Nanobody design against the Alphabaculovirus ORF-27 peptide

This site on the ORF-27 peptide from Alphabaculovirus mixes oily and charged chemistry. Its strands display isoleucine, valine and leucine among arginines and acidic residues, with histidine and proline in the adjoining loops. A binder has to cover the nonpolar surface while leaving the charges either paired or in contact with water.

Target sequence: MISLNQIIKIVITKSNLHGIHNVKLIDEKNDKIDDFYQAVLIVPPGIGKVFYQGLHVTGRVLRIEGTNVDLIYQKE

Starting nanobody (VHH) sequence: EVQLVESGGGLVQPGRSLTLSCAASGFIVRKRYMGWYRQAPGKQRELVAAIYVEETMYADSVKGRFTISRDNAKNSIYLQMNSLRPEDTALYYCAAKKTFGNDFYWGQGTQVTVSS

The predicted pose of the binder on its target:
Amino acid sequence: MISLNQIIKIVITKSNLHGIHNVKLIDEKNDKIDDFYQAVLIVPPGIGKVFYQGLHVTGRVLRIEGTNVDLIYQKE
Amino acid sequence: EVQLVESGGGLVQPGRSLTLSCAASGFIVRKRYMGWYRQAPGKQRELVAAIYVEETMYADSVKGRFTISRDNAKNSIYLQMNSLRPEDTALYYCAAKKTFGNDFYWGQGTQVTVSS
Repeated sequence: MISLNQIIKIVITKSNLHGIHNVKLIDEKNDKIDDFYQAVLIVPPGIGKVFYQGLHVTGRVLRIEGTNVDLIYQKE
Repeated sequence: EVQLVESGGGLVQPGRSLTLSCAASGFIVRKRYMGWYRQAPGKQRELVAAIYVEETMYADSVKGRFTISRDNAKNSIYLQMNSLRPEDTALYYCAAKKTFGNDFYWGQGTQVTVSS
């Protein structure tokens, strides 16, 4: 179970030019991808990092609606 | 039916200001990732400013000059553009992320031309 403002490990599944990427949540306790959620990662401009498929980063939960989760990029 | 209608573009001299407006229907702007994107001739569309929940985001090139805001009563977002430069010349689009998936609704665009 995830909560608002929680910091979560994620993996990029599809990068997009508009700055919101498709991701999957990673359960850190077992290193498994959590297929229950449909998630996106919002990346503010000017971060200076290239976001590509397979990249592992962290995000902070901004919104949970059913199985849909929006996160914002969190620097590690 | 979702619609986004931009207005407020025009031809202005460098150093002047413009306010862009985007009126939304079919969803509540307060609950949605919304942003202003721009596309100059021969270039790719780029994020200018976005607002989501309590977060605002700006491209480095516009920080300190542009301000995004939201008026929930009018179901609209705005872009206040101060100290305009020729390089701000572009077609400006209002965008809203769809609730599911990672697609966007886009407006038709409003042209901003900054010419000395």

All structures and outcomes here were computed by a predictive model rather than measured, and real binding may differ. Residues are numbered sequentially along each chain, without an antibody numbering scheme. Each design was made by changing the incumbent, the best nanobody up to that point.

The pair K97Y and F100T, both in CDR3, was predicted to weaken binding, and the starting design stayed. Binder K97 had rested against target I20 and V40, and binder F100 against target N68. The variant could not be placed reliably on the target, so neither new side chain could be judged separately.

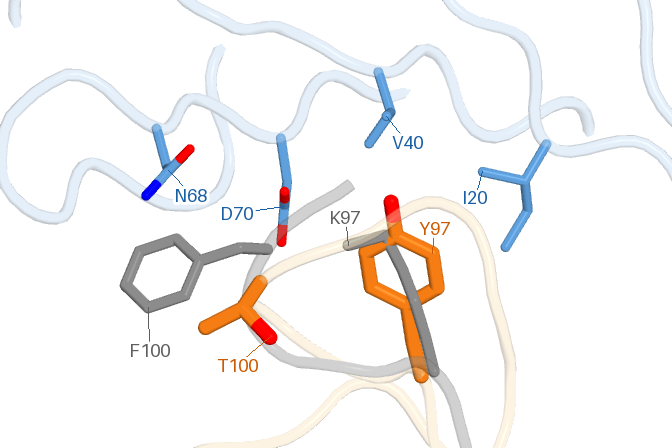
K97Y and F100T are shown with target I20, V40, N68 and D70, with old side chains in gray, new ones in orange and target residues in blue. In every panel, a dashed line is a polar contact in that particular model; only those that persist from model to model count as bonds in the text.

Combining E55Y and Y58K in CDR2 gave a poorer predicted binder. Binder E55 had formed a salt bridge with target R60 and lain against target L62 and I72, whereas binder Y58 only grazed target P45. Losing the charge pair was a plausible cost, but no dependable model of the complex emerged to support that reading.

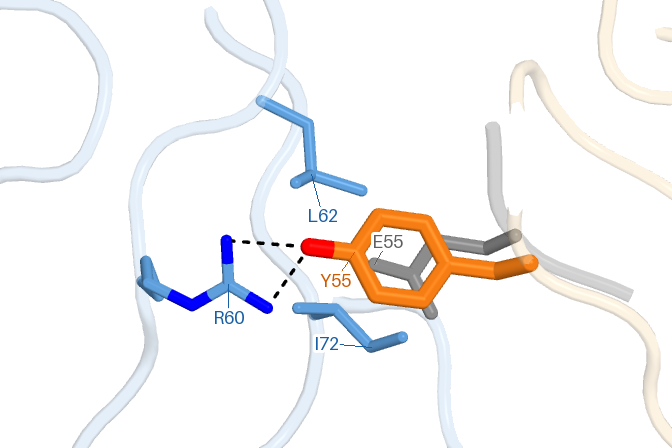
E55Y is shown with target R60, L62 and I72.

With Y52F in CDR2 and T99R in CDR3, the modelled interaction got much stronger, and this design became the incumbent. Binder F52 kept the tyrosine's contacts with target I42, L62, R63 and D70, giving up the hydrogen bond to D70. Where threonine had hardly reached the target, R99 made a salt bridge with target E65 and a backbone hydrogen bond to target R63. Binder F100 also met E65, while binder K97 left target I20 and paired with D70, close to the like charge of R63. The new polar contacts may explain the gain, although neither change was tested alone.

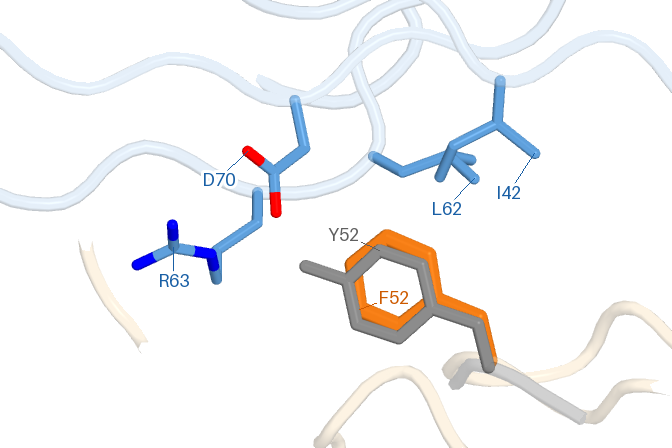
Y52F is shown with target I42, L62, R63 and D70.

M57I in CDR2 together with F100H in CDR3 was predicted to be strongly deleterious. Methionine had spanned target I42 and P44, but the shorter, branched isoleucine reached only P44. Histidine preserved the contacts with target E65 and N68 and added a hydrogen bond to N68, while binder K97 lost target V40. Thinner nonpolar coverage may have outweighed the added bond.

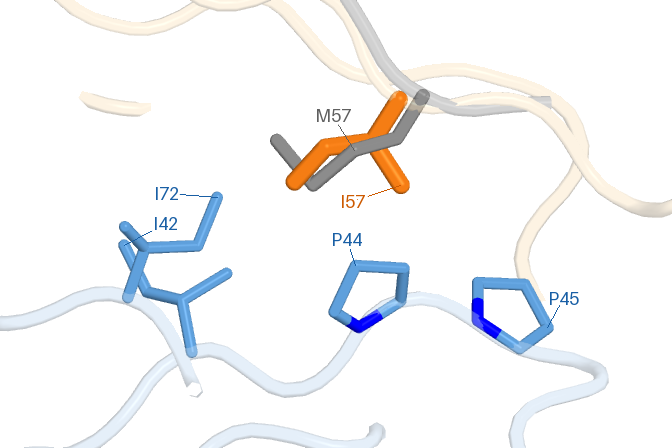
M57I is shown with target I42, P44, P45 and I72.

F52L in CDR2 and F104W in CDR3 made a far poorer predicted binder. The F52 ring had sat among target I42, L62, R63 and D70, and binder F104 against target H18 and I20. No trustworthy bound arrangement was found, leaving open whether removing one ring or enlarging the other mattered more.

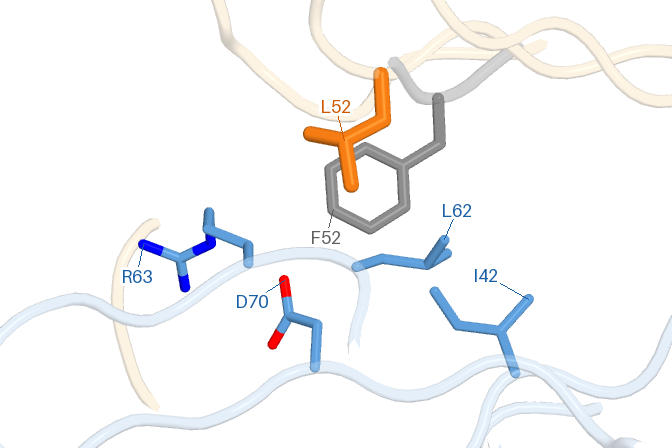
F52L is shown with target I42, L62, R63 and D70.

The single CDR2 change Y58A was predicted to be damaging. Tyrosine and alanine both merely brushed target P45, so the local contacts did not explain the result. Binder N102 lost its contact with target V40, which could reflect an indirect effect on how the nanobody sat.

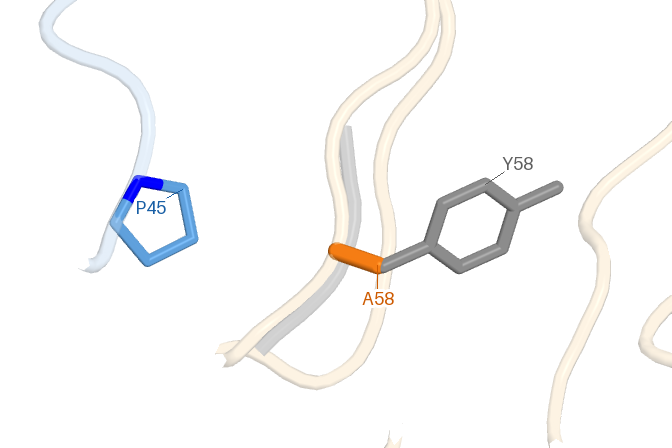
Y58A is shown with target P45.

M57Y in CDR2 was predicted to be neutral, and methionine was retained. Tyrosine kept target P44 and traded target I42 for P45 and I72. Elsewhere, binder Y33 lost target I20 and binder F52 lost target I42 and R63, but binder K97 picked up both isoleucines and binder Y37 bonded to the backbone of target H18. The gains and losses appeared to cancel.

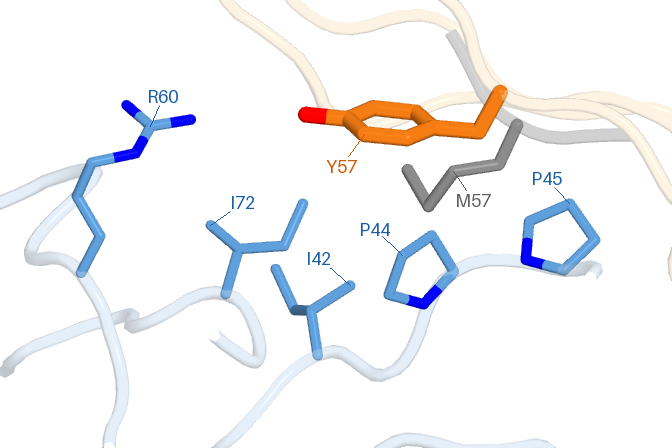
M57Y is shown with target I42, P44, P45, R60 and I72.

K31S in CDR1 left the modelled interaction about as strong as before and was not adopted. Neither lysine nor serine held a lasting contact with the target, which probably explained the indifference. Binder K97 regained target I20 without evident benefit.

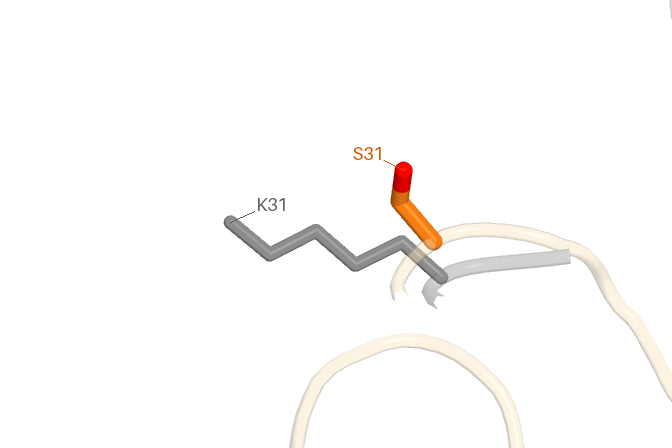
K31S is shown, with no target residue near enough to draw.

The CDR3 changes K97F and F104W were predicted to weaken binding. Tryptophan touched target H18 and I20 as phenylalanine had. Binder F97 lay on I20, giving up the lysine's contact with target V40 and its salt bridge with target D70. Binder R99 also abandoned target R63 and E65 for the backbone of target Q38, suggesting that the added bulk had rearranged the loop at the expense of its polar contacts.

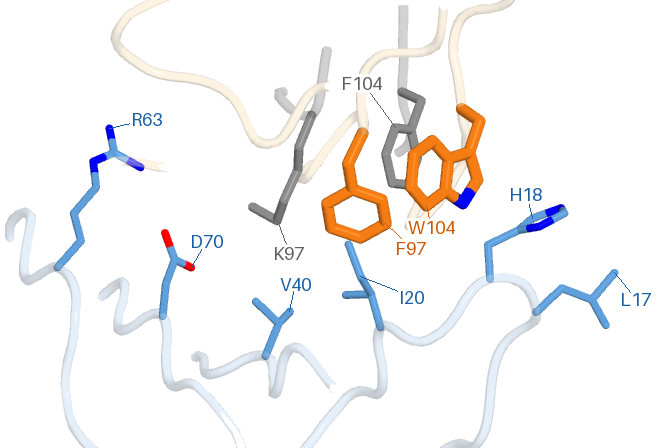
K97F and F104W are shown with target L17, H18, I20, V40, R63 and D70.

V53L in CDR2 was predicted to be beneficial and joined Y52F and T99R in the incumbent. Valine had only skimmed target L62, whereas leucine, longer by a carbon, settled against it and probably buried more oily surface. Binder Y37 gained contact with target H18, including a hydrogen bond to its backbone, and binder R99 pressed against target E65. The salt bridge between binder K97 and target D70 disappeared, so that pair was apparently dispensable.

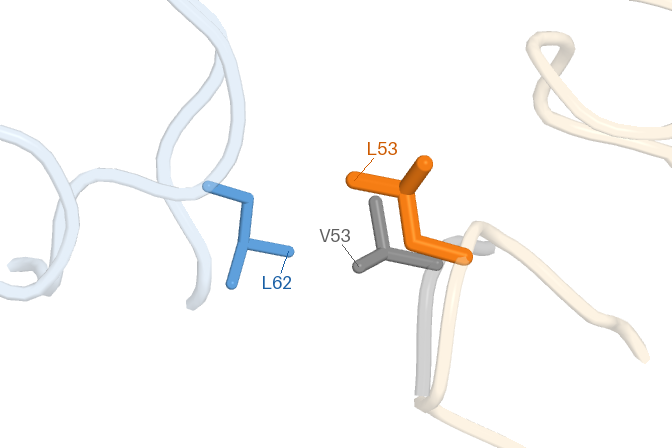
V53L is shown with target L62.

With F100P in CDR3, the modelled interaction got weaker. The aromatic ring had covered target E65 and N68, while proline scarcely reached N68. The neighboring binder R99 lost its backbone hydrogen bond to target R63, and their positive charges came close together. Both the missing ring and proline's constraint on the backbone could have contributed.

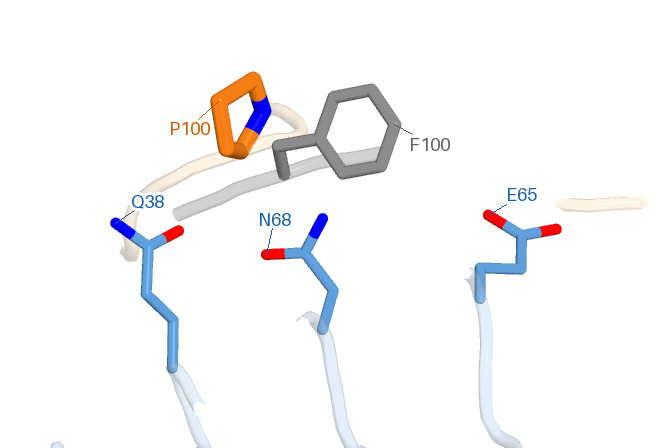
F100P is shown with target Q38, E65 and N68.

K31S in CDR1 with T56L in CDR2 was predicted to be tolerated, with no real gain, and the incumbent stood. Neither position engaged the target consistently before or after, and the rest of the interface was unchanged.

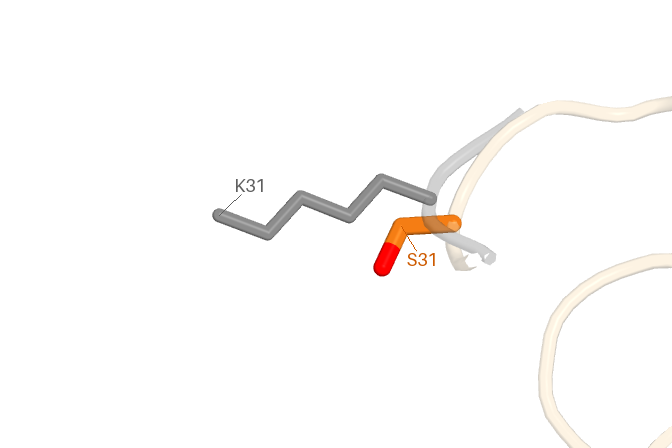
K31S is shown, with no target residue within drawing range.

R30S in CDR1 with K97L in CDR3 was predicted to be very damaging. Binder position 30 had no stable contact in either form. Lysine 97 of the binder had touched target V40 near R63, but leucine went to target I20, and binder R99 lost its hydrogen bond to target R63 and its salt bridge with target E65. Any relief of repulsion with R63 seemed too small to cover those losses.

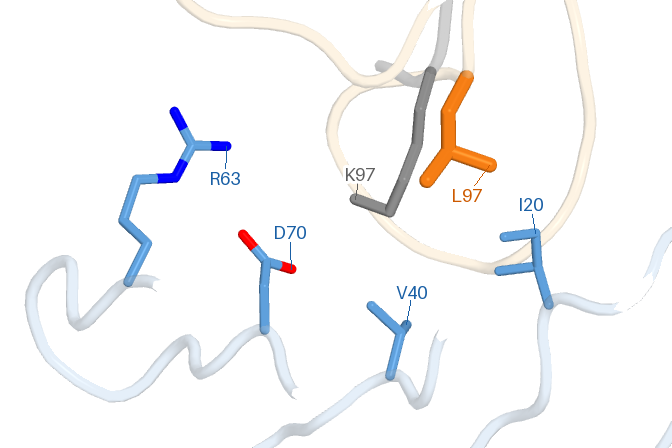
K97L is shown with target I20, V40, R63 and D70.

R30S in CDR1 with T56L in CDR2 was predicted to strengthen binding, and both changes entered the incumbent. The contacts offered no explanation, since neither position held on to the target before or after. T56L had been neutral alongside K31S, but without a design carrying R30S alone, the gain could be assigned only to the pair.

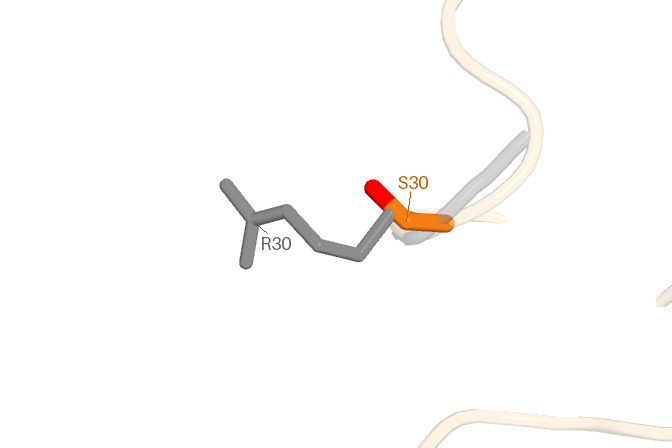
R30S is shown, with no target residue close enough to appear.

K97L and G101N, both in CDR3, produced a much poorer predicted binder. In this incumbent K97 touched both target I20 and V40, and leucine kept only I20. Binder position 101 exchanged a glancing contact with target V40 for one with target K14. Binder R99 again lost its bond to target R63, and binder F100 came off target E65, consistent with a displaced loop.

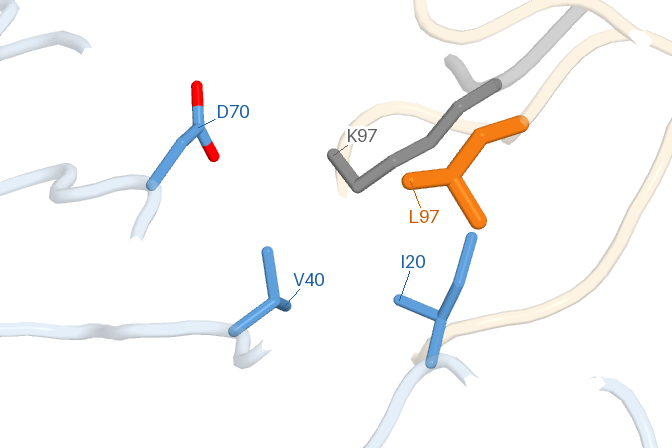
K97L is shown with target I20, V40 and D70.

Y58N in CDR2 plus G101D in CDR3 was predicted to be deleterious. Asparagine grazed target P45 as tyrosine had, while aspartate lost the glycine's faint contact with target V40. Binder A59 gained P45, but the links from binder R99 to target R63 and from binder F100 to target E65 were lost. Replacing a flexible glycine may have reshaped CDR3, though Y58A had shown that removing the tyrosine could be costly by itself.

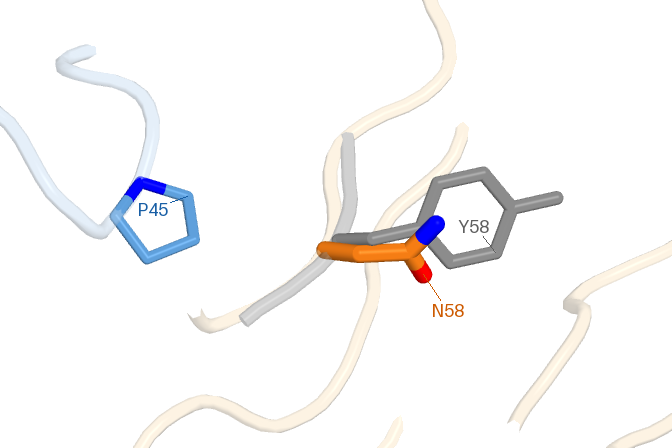
Y58N is shown with target P45.

When K31S in CDR1 was combined with K97L in CDR3, the modelled interaction got far weaker. Binder S31 gained a backbone hydrogen bond to target R63 as binder R99 lost its own. Leucine again kept target I20 without V40, binder F100 left target E65, and binder N102 traded its bond to the I20 backbone for contacts with target N16. Because K31S had been neutral earlier, K97L was the likelier cause.

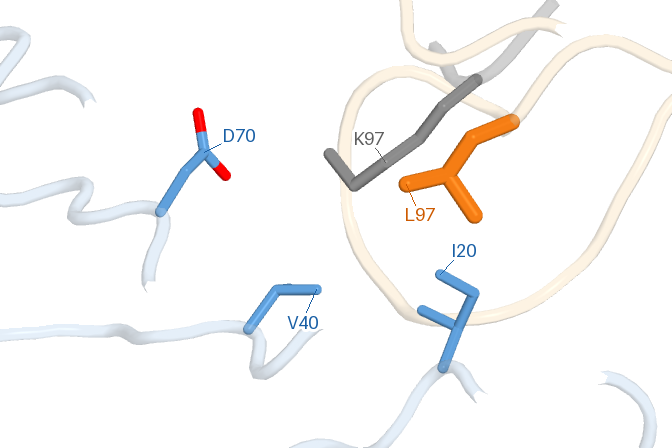
K97L is shown beside target I20, V40 and D70.

Y33W in CDR1 and F100A in CDR3 were predicted to weaken binding greatly. Tryptophan kept the tyrosine's contacts with target I20 and I42, but alanine lost target E65 and hardly met target N68. Binder Y37 parted from target H18, although binder K97 recovered its salt bridge with target D70. The loss of the ring at 100, the larger ring at 33, or both could have been responsible.

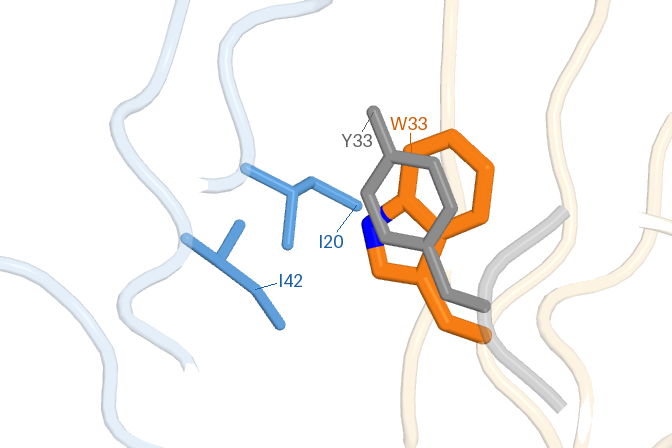
Y33W is shown with target I20 and I42.

K97L alone, in CDR3, was predicted to be strongly deleterious. Leucine retained target I20 and lost target V40, as did the side-chain packing of binder N102. The backbone hydrogen bond to target R63 passed from binder R99 to binder K31, and binder F100 lost target E65. This change was thus enough to give the large penalty seen in every design containing it. Despite the nearby positive charge of R63, the long, unbranched lysine probably fitted this mixed surface and supported the loop in a way that leucine could not.

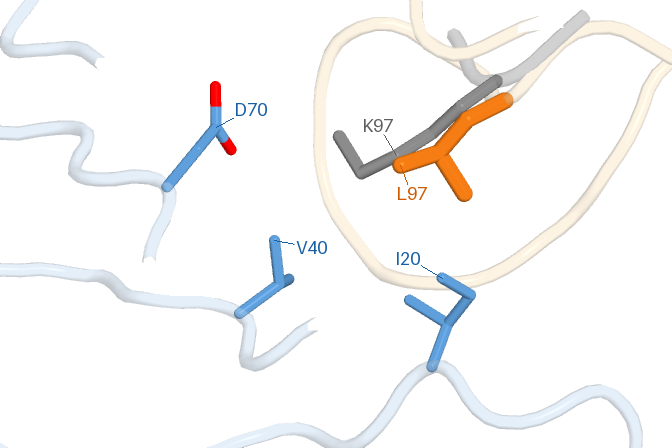
K97L is shown near target I20, V40 and D70.

The best design overall carried R30S, Y52F, V53L, T56L and T99R. It was a far better predicted binder than the starting nanobody, and its interface was modelled with confidence.

Final sequence: EVQLVESGGGLVQPGRSLTLSCAASGFIVSKRYMGWYRQAPGKQRELVAAIFLEELMYADSVKGRFTISRDNAKNSIYLQMNSLRPEDTALYYCAAKKRFGNDFYWGQGTQVTVSS

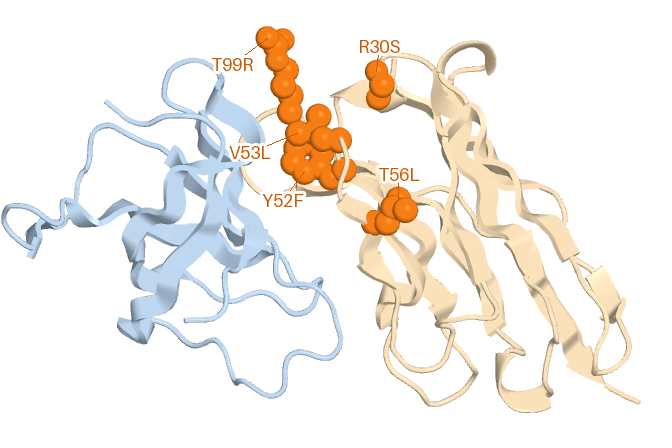
The final complex is shown with the target in pale blue, the binder in pale orange and the side chains that differ from the start as orange spheres.

The predictions favored aromatic and long nonpolar side chains over the target's oily surface: binder Y33 on target I20 and I42, binder F52 and L53 on target L62, binder M57 across target I42 and P44, and binder F104 on target H18 and I20. Tyrosine was also tolerated at 57. Framework Y37 and L47 met target H18 and P45, respectively. Among the polar contacts, the favored design paired binder E55 with target R60 and binder R99 with target E65, while binder N102 hydrogen-bonded to target N22 and the I20 backbone.

In CDR3, the predictions preferred lysine at 97, phenylalanine at 100 and a loop that kept the R99 backbone bonded to target R63. They argued directly against K97L, F100P and Y58A. On the less certain evidence of paired changes, they also disfavored aromatics at 97, tryptophan at 33 or 104, leucine at 52, isoleucine at 57, and replacing binder E55 or G101.